The starting design is a 63-residue minibinder, an extended loop followed by two helices, lying across a largely helical surface of a GPN-loop GTPase from Spirurina.

Target sequence: MVVVRPPSKLQESIYSYVKYLDEIIGFFVVEDHIMQTESSLVTAAYKDQLWEMALHQVTTTMNSHFGGCLDVEMMLKMKKVILLFALTMKSYGFGIGSLYTLLQNFRDQYNEILMREYCAQFERDLENDNYTPITANDEKEFKAVVTQFPFYKRGMDQVIH

Starting binder: MSDDFDDIEDLNWVDPDEVVPVIRQPIVEGFREMRKKGGISKEDLRDFITEELKKLFRSLLKA

Folding the sequences together gives this model.
């Protein structure tokens, strides 16, 4: 059973995922309202069953689409979308433990990708520089070496004294 | 407390703009130590900076 159809494959735009999650919000807000006003039509057990099914579908979809994502900017967009969805559903009293776990796992993936990007950039800069072994024995030599790296800021030379 | 998930907004997603300021001091200190030992090869520098970046990101995962 499918509450709202997820995007079938990875989308180039985050807005497809916003639309998908907004439709889920709309569905469950209506179901929650019916449960509160016409409880013979929507029981708490029925609503909770549908929510667990929707949560499973959302987490499966997001893991499938973003589990191999290497684009840190897209990962940050996805974070914002999932976070807003989780906070919205939490405000209506829905359980969000699966979404919390999803965000933790994507945080770990994002942090790893970001670290790898900095390492890769450093290695490219080092290879393009064709450095000989460094024997920086004075301040002028040290500054010349450090400024060749992308992480250097002018304030770094002041840290040396 | 975990049932409320109050810290969901604060899960330590690393800010790209904060990486360089945080890693700067350990790198400068490491360069000083290697300079005291008579110099730095290109490979030693690569390994040192790579390991310092890995340490930074690992420490953020435990916070």
């Amino acid at each position: 059973m499918v509450v709202v159809r997820p995007p079938s494959k990875l989308q180039e735009s985050i807005y497809s995922y916003v639309k998908y999650l907004d439709e889920i919000i709309g569905f469950f807000v209506v179901e929650d309202h019916i449960m509160q006003t016409e409880s013979s039509l929507v029981t708490a057990a029925y609503k909770d069953q549908l929510w667990e099914m929707a949560l499973h579908q959302v987490t499966t979809t997001m893991n499938s689409h973003f589990g191999g994502c290497l684009d840190v900017e897209m990962m940050l967009k996805m974070k914002k979308v999932i976070l807003l969805f989780a906070l919205t559903m939490k405000s209506y009293g829905f359980g969000i433990g699966s979404l919390y776990t999803l965000l933790q796992n994507f945080r770990d993936q994002y942090n790893e990708i970001l670290m790898r990007e900095y390492c890769a950039q450093f290695e490219r800069d080092l290879e393009n520089d064709n450095y000989t072994p460094i024997t920086a024995n004075d301040e002028k030599e040290f500054k010349a070496v450090v400024t060749q790296f992308p992480f250097y800021k002018r304030g770094m030379d002041q840290v040396i004294h | 407390m975990s049932d409320d998930f109050d810290d969901i907004e604060d899960l330590n997603w690393v800010d790209p703009d904060e990486v360089v300021p945080v890693i700067r001091q350990p790198i400068v200190e490491g360069f000083r130590e290697m300079r005291k030992k008579g110099g730095i090869s290109k490979e030693d520098l690569r390994d040192f900076i790579t390991e310092e970046l890995k340490k930074l990101f690992r420490s953020l995962l435990k916070a």

The binder's loop sets F5, I8, L11 and W13 against target helices bearing L83, Y100, L103 and Y110. Its first helix runs from target Y118 toward F142, and its second lies along target M115, F122 and L126. Every structure and verdict on binding here comes from prediction, not measurement. Each candidate is made from, and compared with, the parent sequence, meaning the best design so far.

What happens with P16W+R24V+I40M? The candidate ranks lower. In the parent sequence, binder P16 opens the first helix against target L114, R24 touches target M156, and I40 pairs backbones with target I134. Replacing a rigid proline with bulky tryptophan might disturb the helix's start, but the candidate cannot be placed reliably, so the cause is open.

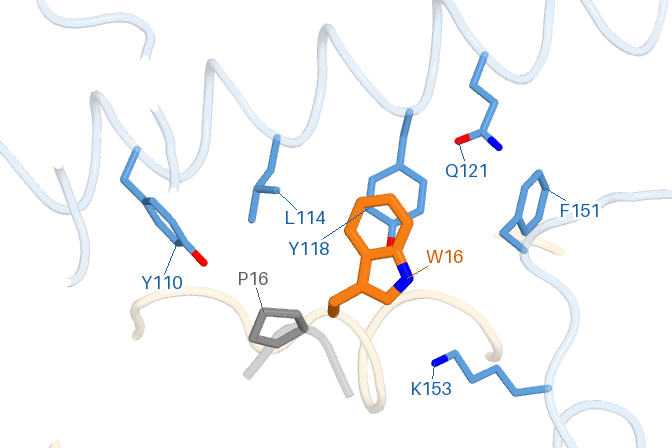
P16W near target L114 and Y118, with the old side chain gray, the new one orange and target residues blue. The close-ups each come from a single predicted structure, whose polar contacts are dashed; some don't hold up in repeat predictions, and the text doesn't count them.

How does W13K+R32W+L45R fare? Predicted affinity is lower, and no dependable pose emerges. Binder W13 had nestled among target K79, L103, F106, R107 and Y110, and L45 against target F149, while R32 hardly reached the target. Putting charges into two hydrophobic contacts is a plausible cost.

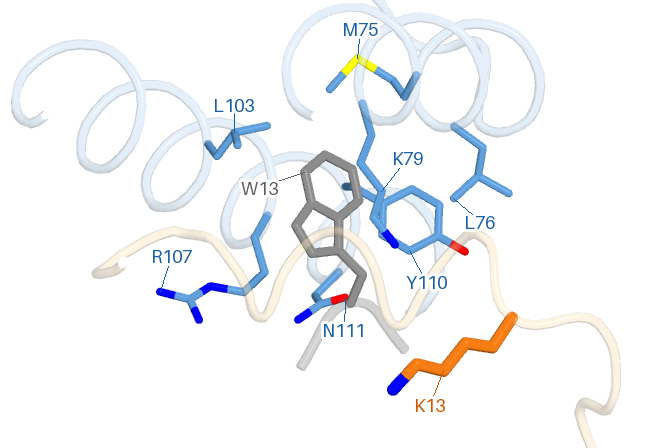
W13K, laid onto the earlier design's pose, near target K79, L103 and Y110.

What about F31V+K42L, one mutation in each helix? The rank is about the same. The smaller binder V31 keeps target F142 but loses V146. Leucine at binder position 42 cannot make lysine's hydrogen bond to the backbone of target L126, and rests on I134 instead. That new packing may offset some of the losses.

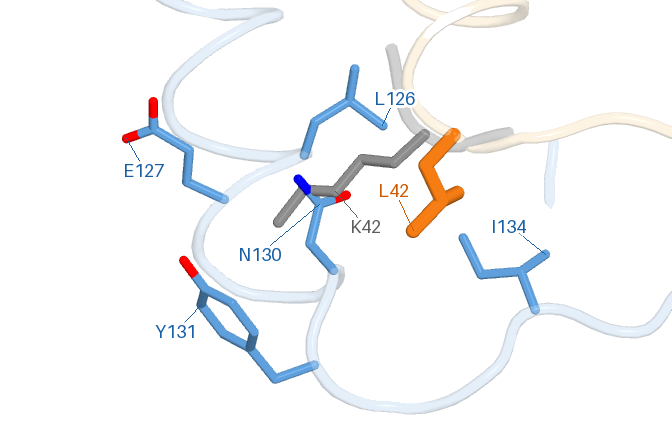
K42L beside target L126, Y131 and I134.

Does V19F+L61K change anything? Predicted affinity holds about level. Binder position 19, in the first helix, still meets target Y118, and position 61, late in the second, still meets target D108. Neither the added ring nor a positive charge beside an acid brings an evident net benefit.

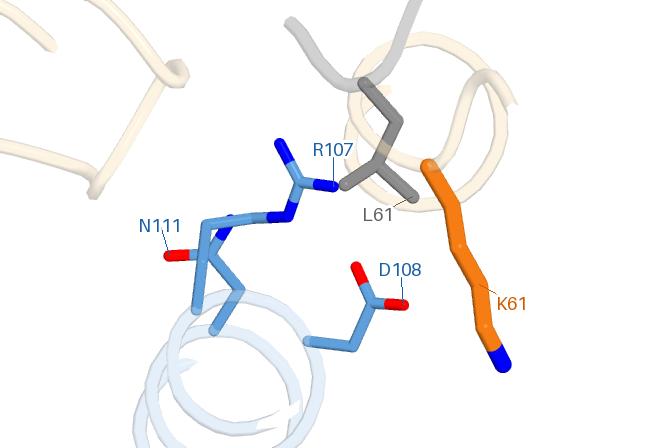
L61K near target R107, D108 and N111.

Where does F5I+I40D land? It roughly ties with the parent sequence. The binder's F5 ring had covered target I96, G97 and Y100, whereas isoleucine only grazes that area, and binder D40 lacks the backbone bond to target I134. Both loop contacts seem dispensable, although new packing by binder F31 and L61 could be compensating.

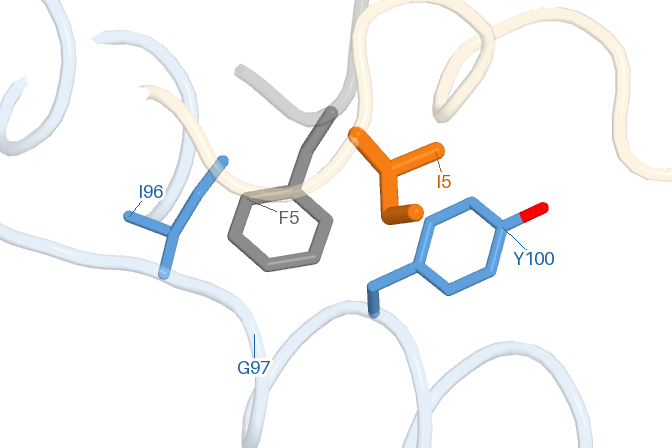
F5I beside target I96, G97 and Y100.

And W13F+I40V+I49V? This candidate ranks higher and becomes the parent sequence. Binder F13 keeps most of tryptophan's neighbours, trading target L103 for L76, so a smaller aromatic ring may suit this pocket. Binder V40 makes its backbone hydrogen bond to target Y131 instead of I134, and V49 retains target F122 and F151. All three stay hydrophobic while shrinking, and none can be credited alone.

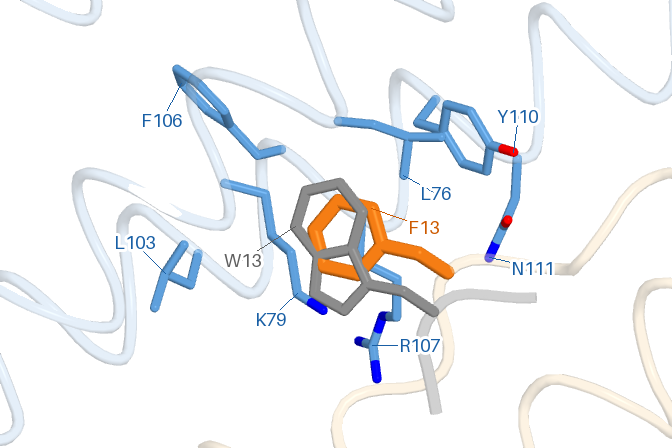
W13F among target L76, K79, F106, R107 and Y110.

What follows from F5H+R35T+L45V? There is little change in rank. Binder H5 still offers a flat ring to target G97 and Y100, though it loses I96. Binder T35 gives up arginine's contact with target I134, while V45 keeps target F122 and exchanges Y131 for F149. These look like roughly even trades.

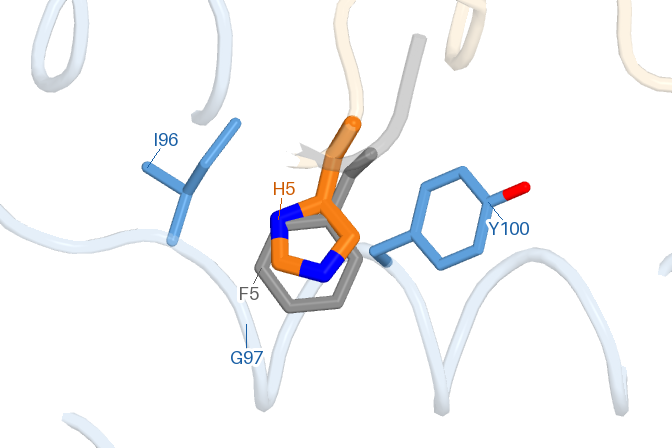
F5H next to target I96, G97 and Y100.

How does the binder respond to F13R+V49W? Its predicted affinity is far lower, and its placement becomes uncertain. Arginine brings a charge to the pocket that binder F13 filled, and tryptophan needs much more room than binder V49 occupied against target F122 and F151. Either mismatch, or both, could be responsible.

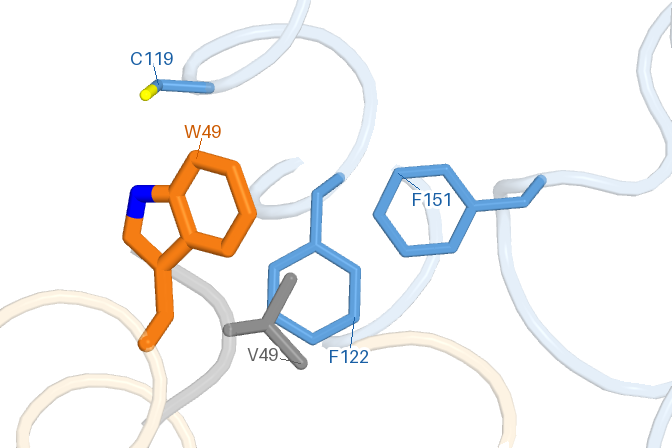
V49W, laid onto the earlier design's pose, near target C119, F122 and F151.

What do two glutamines in the loop, E9Q+L11Q, do? They lower the rank. Binder Q9 still touches target L83 and L87, and Q11 still touches target Y100, L103 and Q104, though binder F13 slips from target L76. With the neighbours so similar, the likely issue is chemistry: a polar amide covers an oily patch less well than leucine. The lost charge at position 9 may also matter.

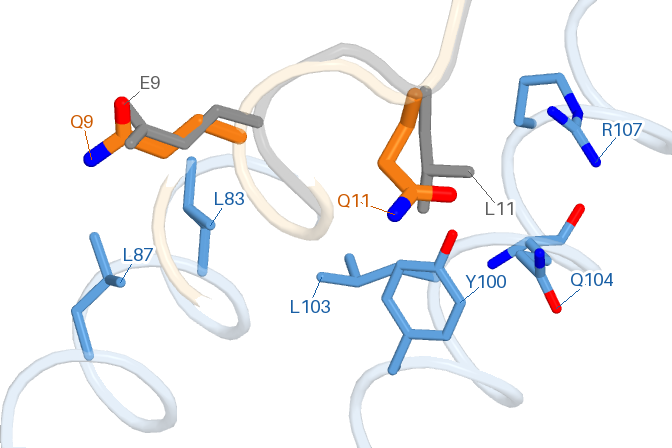
E9Q+L11Q against target L83, L87, Y100 and L103.

How about E9D+R24L? Predicted affinity drops. Aspartate is one carbon shorter than glutamate, and binder D9 reaches target L83 but no longer L87. Binder position 24 has little contact before or after. That points toward reach at position 9, without isolating it.

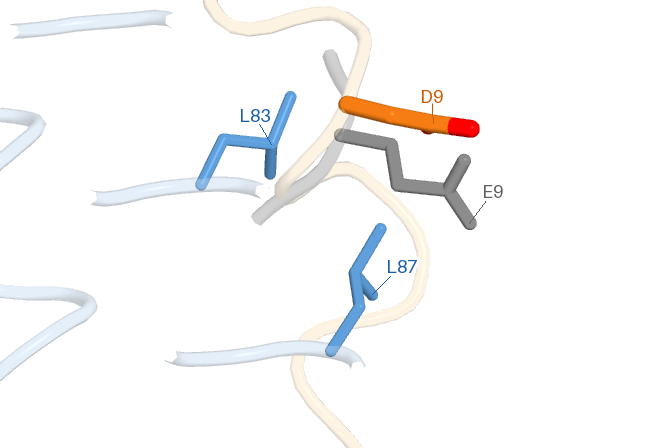
E9D beside target L83 and L87.

Does D6S+R35K move the ranking? Hardly at all. Binder S6 gives up the salt bridge to target K90, while K35 leaves target I134 to lie on F142 and hydrogen-bond to the backbone of A136. Either the bridge is worth little, as is common near solvent, or the new contacts repay it.

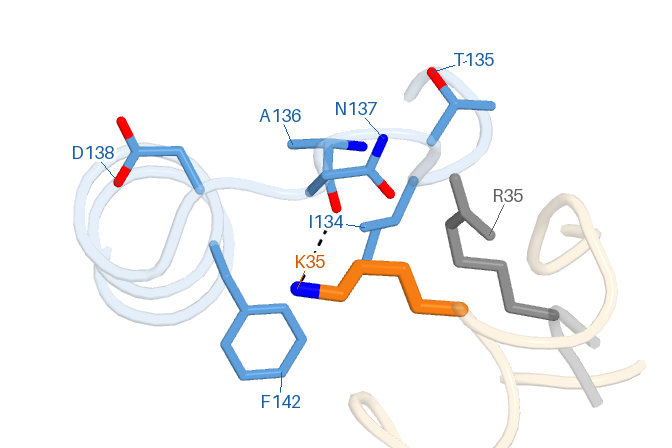
R35K near target I134, A136 and F142.

What comes of T50L+L61M, both in the second helix? Predicted affinity is higher, and both mutations are carried forward. Binder T50 only brushed target C119, whereas leucine settles against C119, F122 and E123. Binder M61 keeps target N111 and lets go of R107. The added hydrophobic coverage at position 50 is the likelier explanation, though the two were not tried separately.

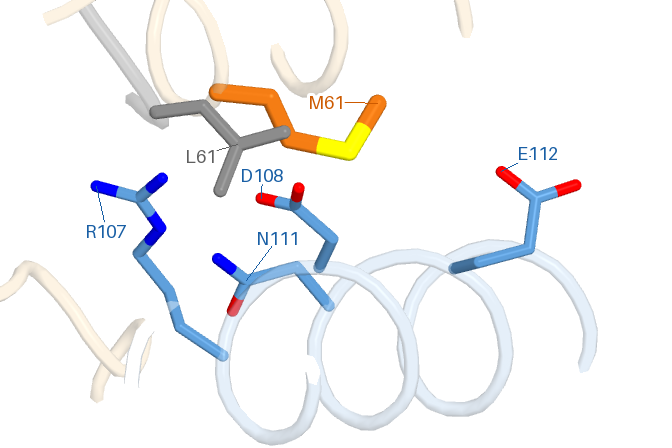
L61M near target R107, D108 and N111.

Where does P16H+S41N stand? It ranks below the parent sequence. Binder H16 gains a hydrogen bond to target Y118 and packing on Y118 and I160, but leaves L114; binder position 41 is scarcely involved either way. The contacts alone do not explain the decline. Perhaps proline's rigidity at the start of the helix matters more than an extra bond.

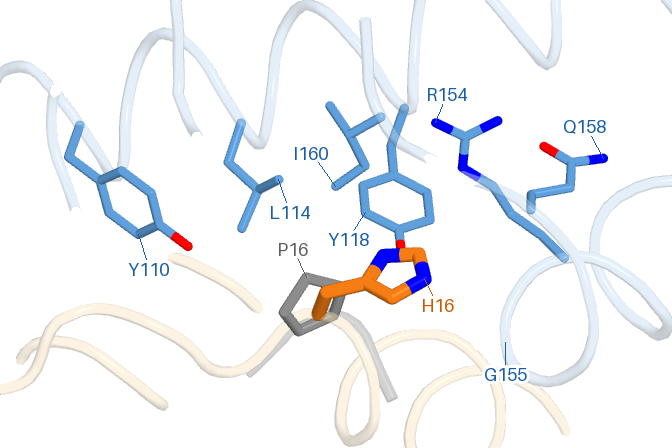
P16H among target L114, Y118 and I160.

What is the effect of F13Q+V49M+L50Y? The candidate ranks far lower, with no trustworthy pose. Glutamine removes the binder's ring from beside target F106 and Y110, while larger side chains replace binder V49 and L50, which both lay on target F122. Lost hydrophobic burial and crowding are both reasonable suspects.

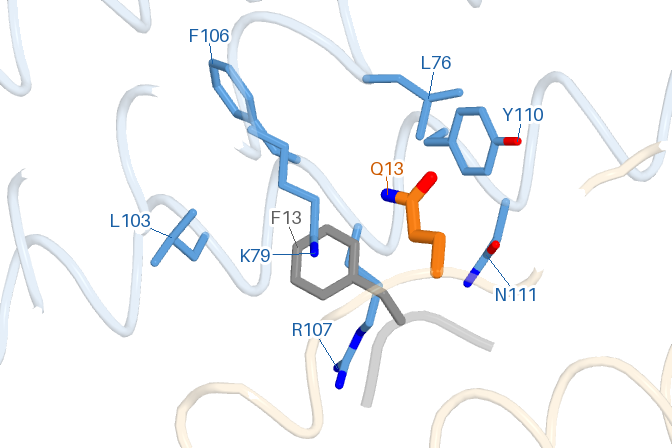
F13Q near target L76, K79, F106 and Y110.

What does V28A+F31M do in the first helix? It raises predicted affinity, giving a new parent sequence. Binder M31 meets the same target residues as phenylalanine did, F142 and V146, and position 28 remains at the fringe. Binder L45 also gains target F149. Flexible methionine beside a small alanine may let the helix seat more comfortably, but the contacts offer little evidence.

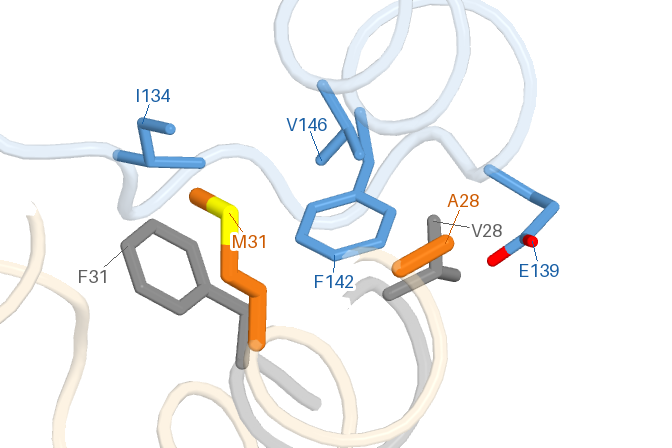
V28A+F31M facing target F142 and V146.

How does R35A+F57M compare? It ranks higher, and both mutations are kept. Binder A35 surrenders a salt bridge to target E139 yet tucks against T135, A136 and F142. Binder M57 retains target L114 and M115 while losing N111. Elsewhere, binder R24 now engages target F151 and Y152, suggesting that the first helix has resettled, though either mutation could drive the gain.

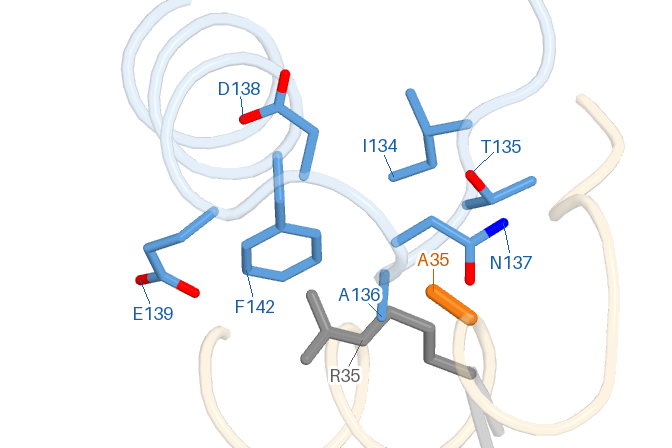
R35A near target T135, A136, E139 and F142.

And what of I8W+F13I? Predicted affinity is far lower. Binder I13 keeps target L76, K79 and Y110 but misses F106 and R107, and the bulky W8 leaves target Y100 for A86 and I96. Binder D4 and D6 also lose their polar links to target K90. The loop may be overfilling one site and underfilling the other.

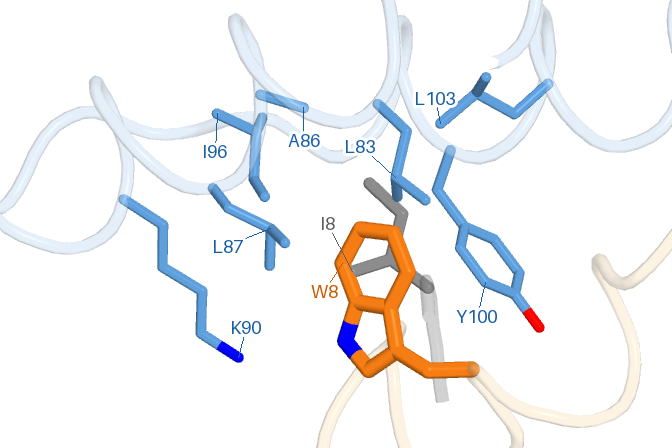
I8W among target L83, A86, I96 and L103.

The best design therefore carries W13F+V28A+F31M+R35A+I40V+I49V+T50L+F57M+L61M. It ranks far above the start, and its interface is predicted with confidence.

Final binder: MSDDFDDIEDLNFVDPDEVVPVIRQPIAEGMREMAKKGGVSKEDLRDFVLEELKKLMRSLMKA

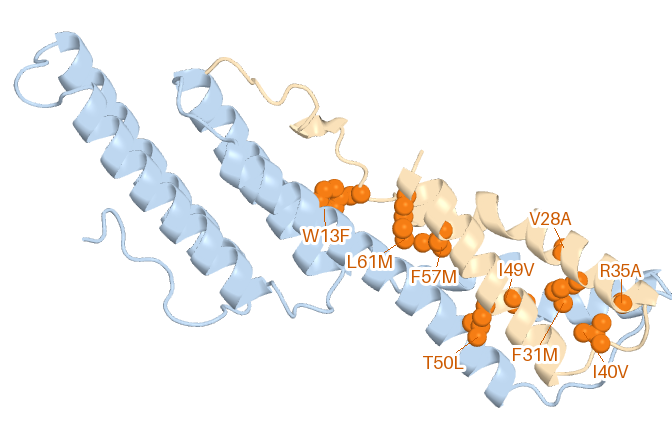
The final complex, with the target pale blue, the binder pale orange and the side chains that differ from the start as orange spheres.

So what does this target want from a binder? Because the mutations came in groups, each preference is an inference. In the loop, the predictions favor an aromatic ring at binder position 13, phenylalanine in the best design, between target L76, F106 and Y110. Supporting it are the binder's aliphatic I8 and L11, a glutamate at 9 that reaches target L87, and proline at 16. Along the second helix they favor a compact hydrophobe at 49 and leucine at 50 against target F122, with methionines at 57 and 61 beside target M115. Around target F142, they favor methionine at binder position 31, flanked by alanines at 28 and 35.

Binder positions 5, 6, 19 and 42 appear more forgiving. The predictions argue against combinations that remove the ring at 13, make 11 polar, shorten 9, replace the proline at 16, or put bulky side chains at 8 or 49.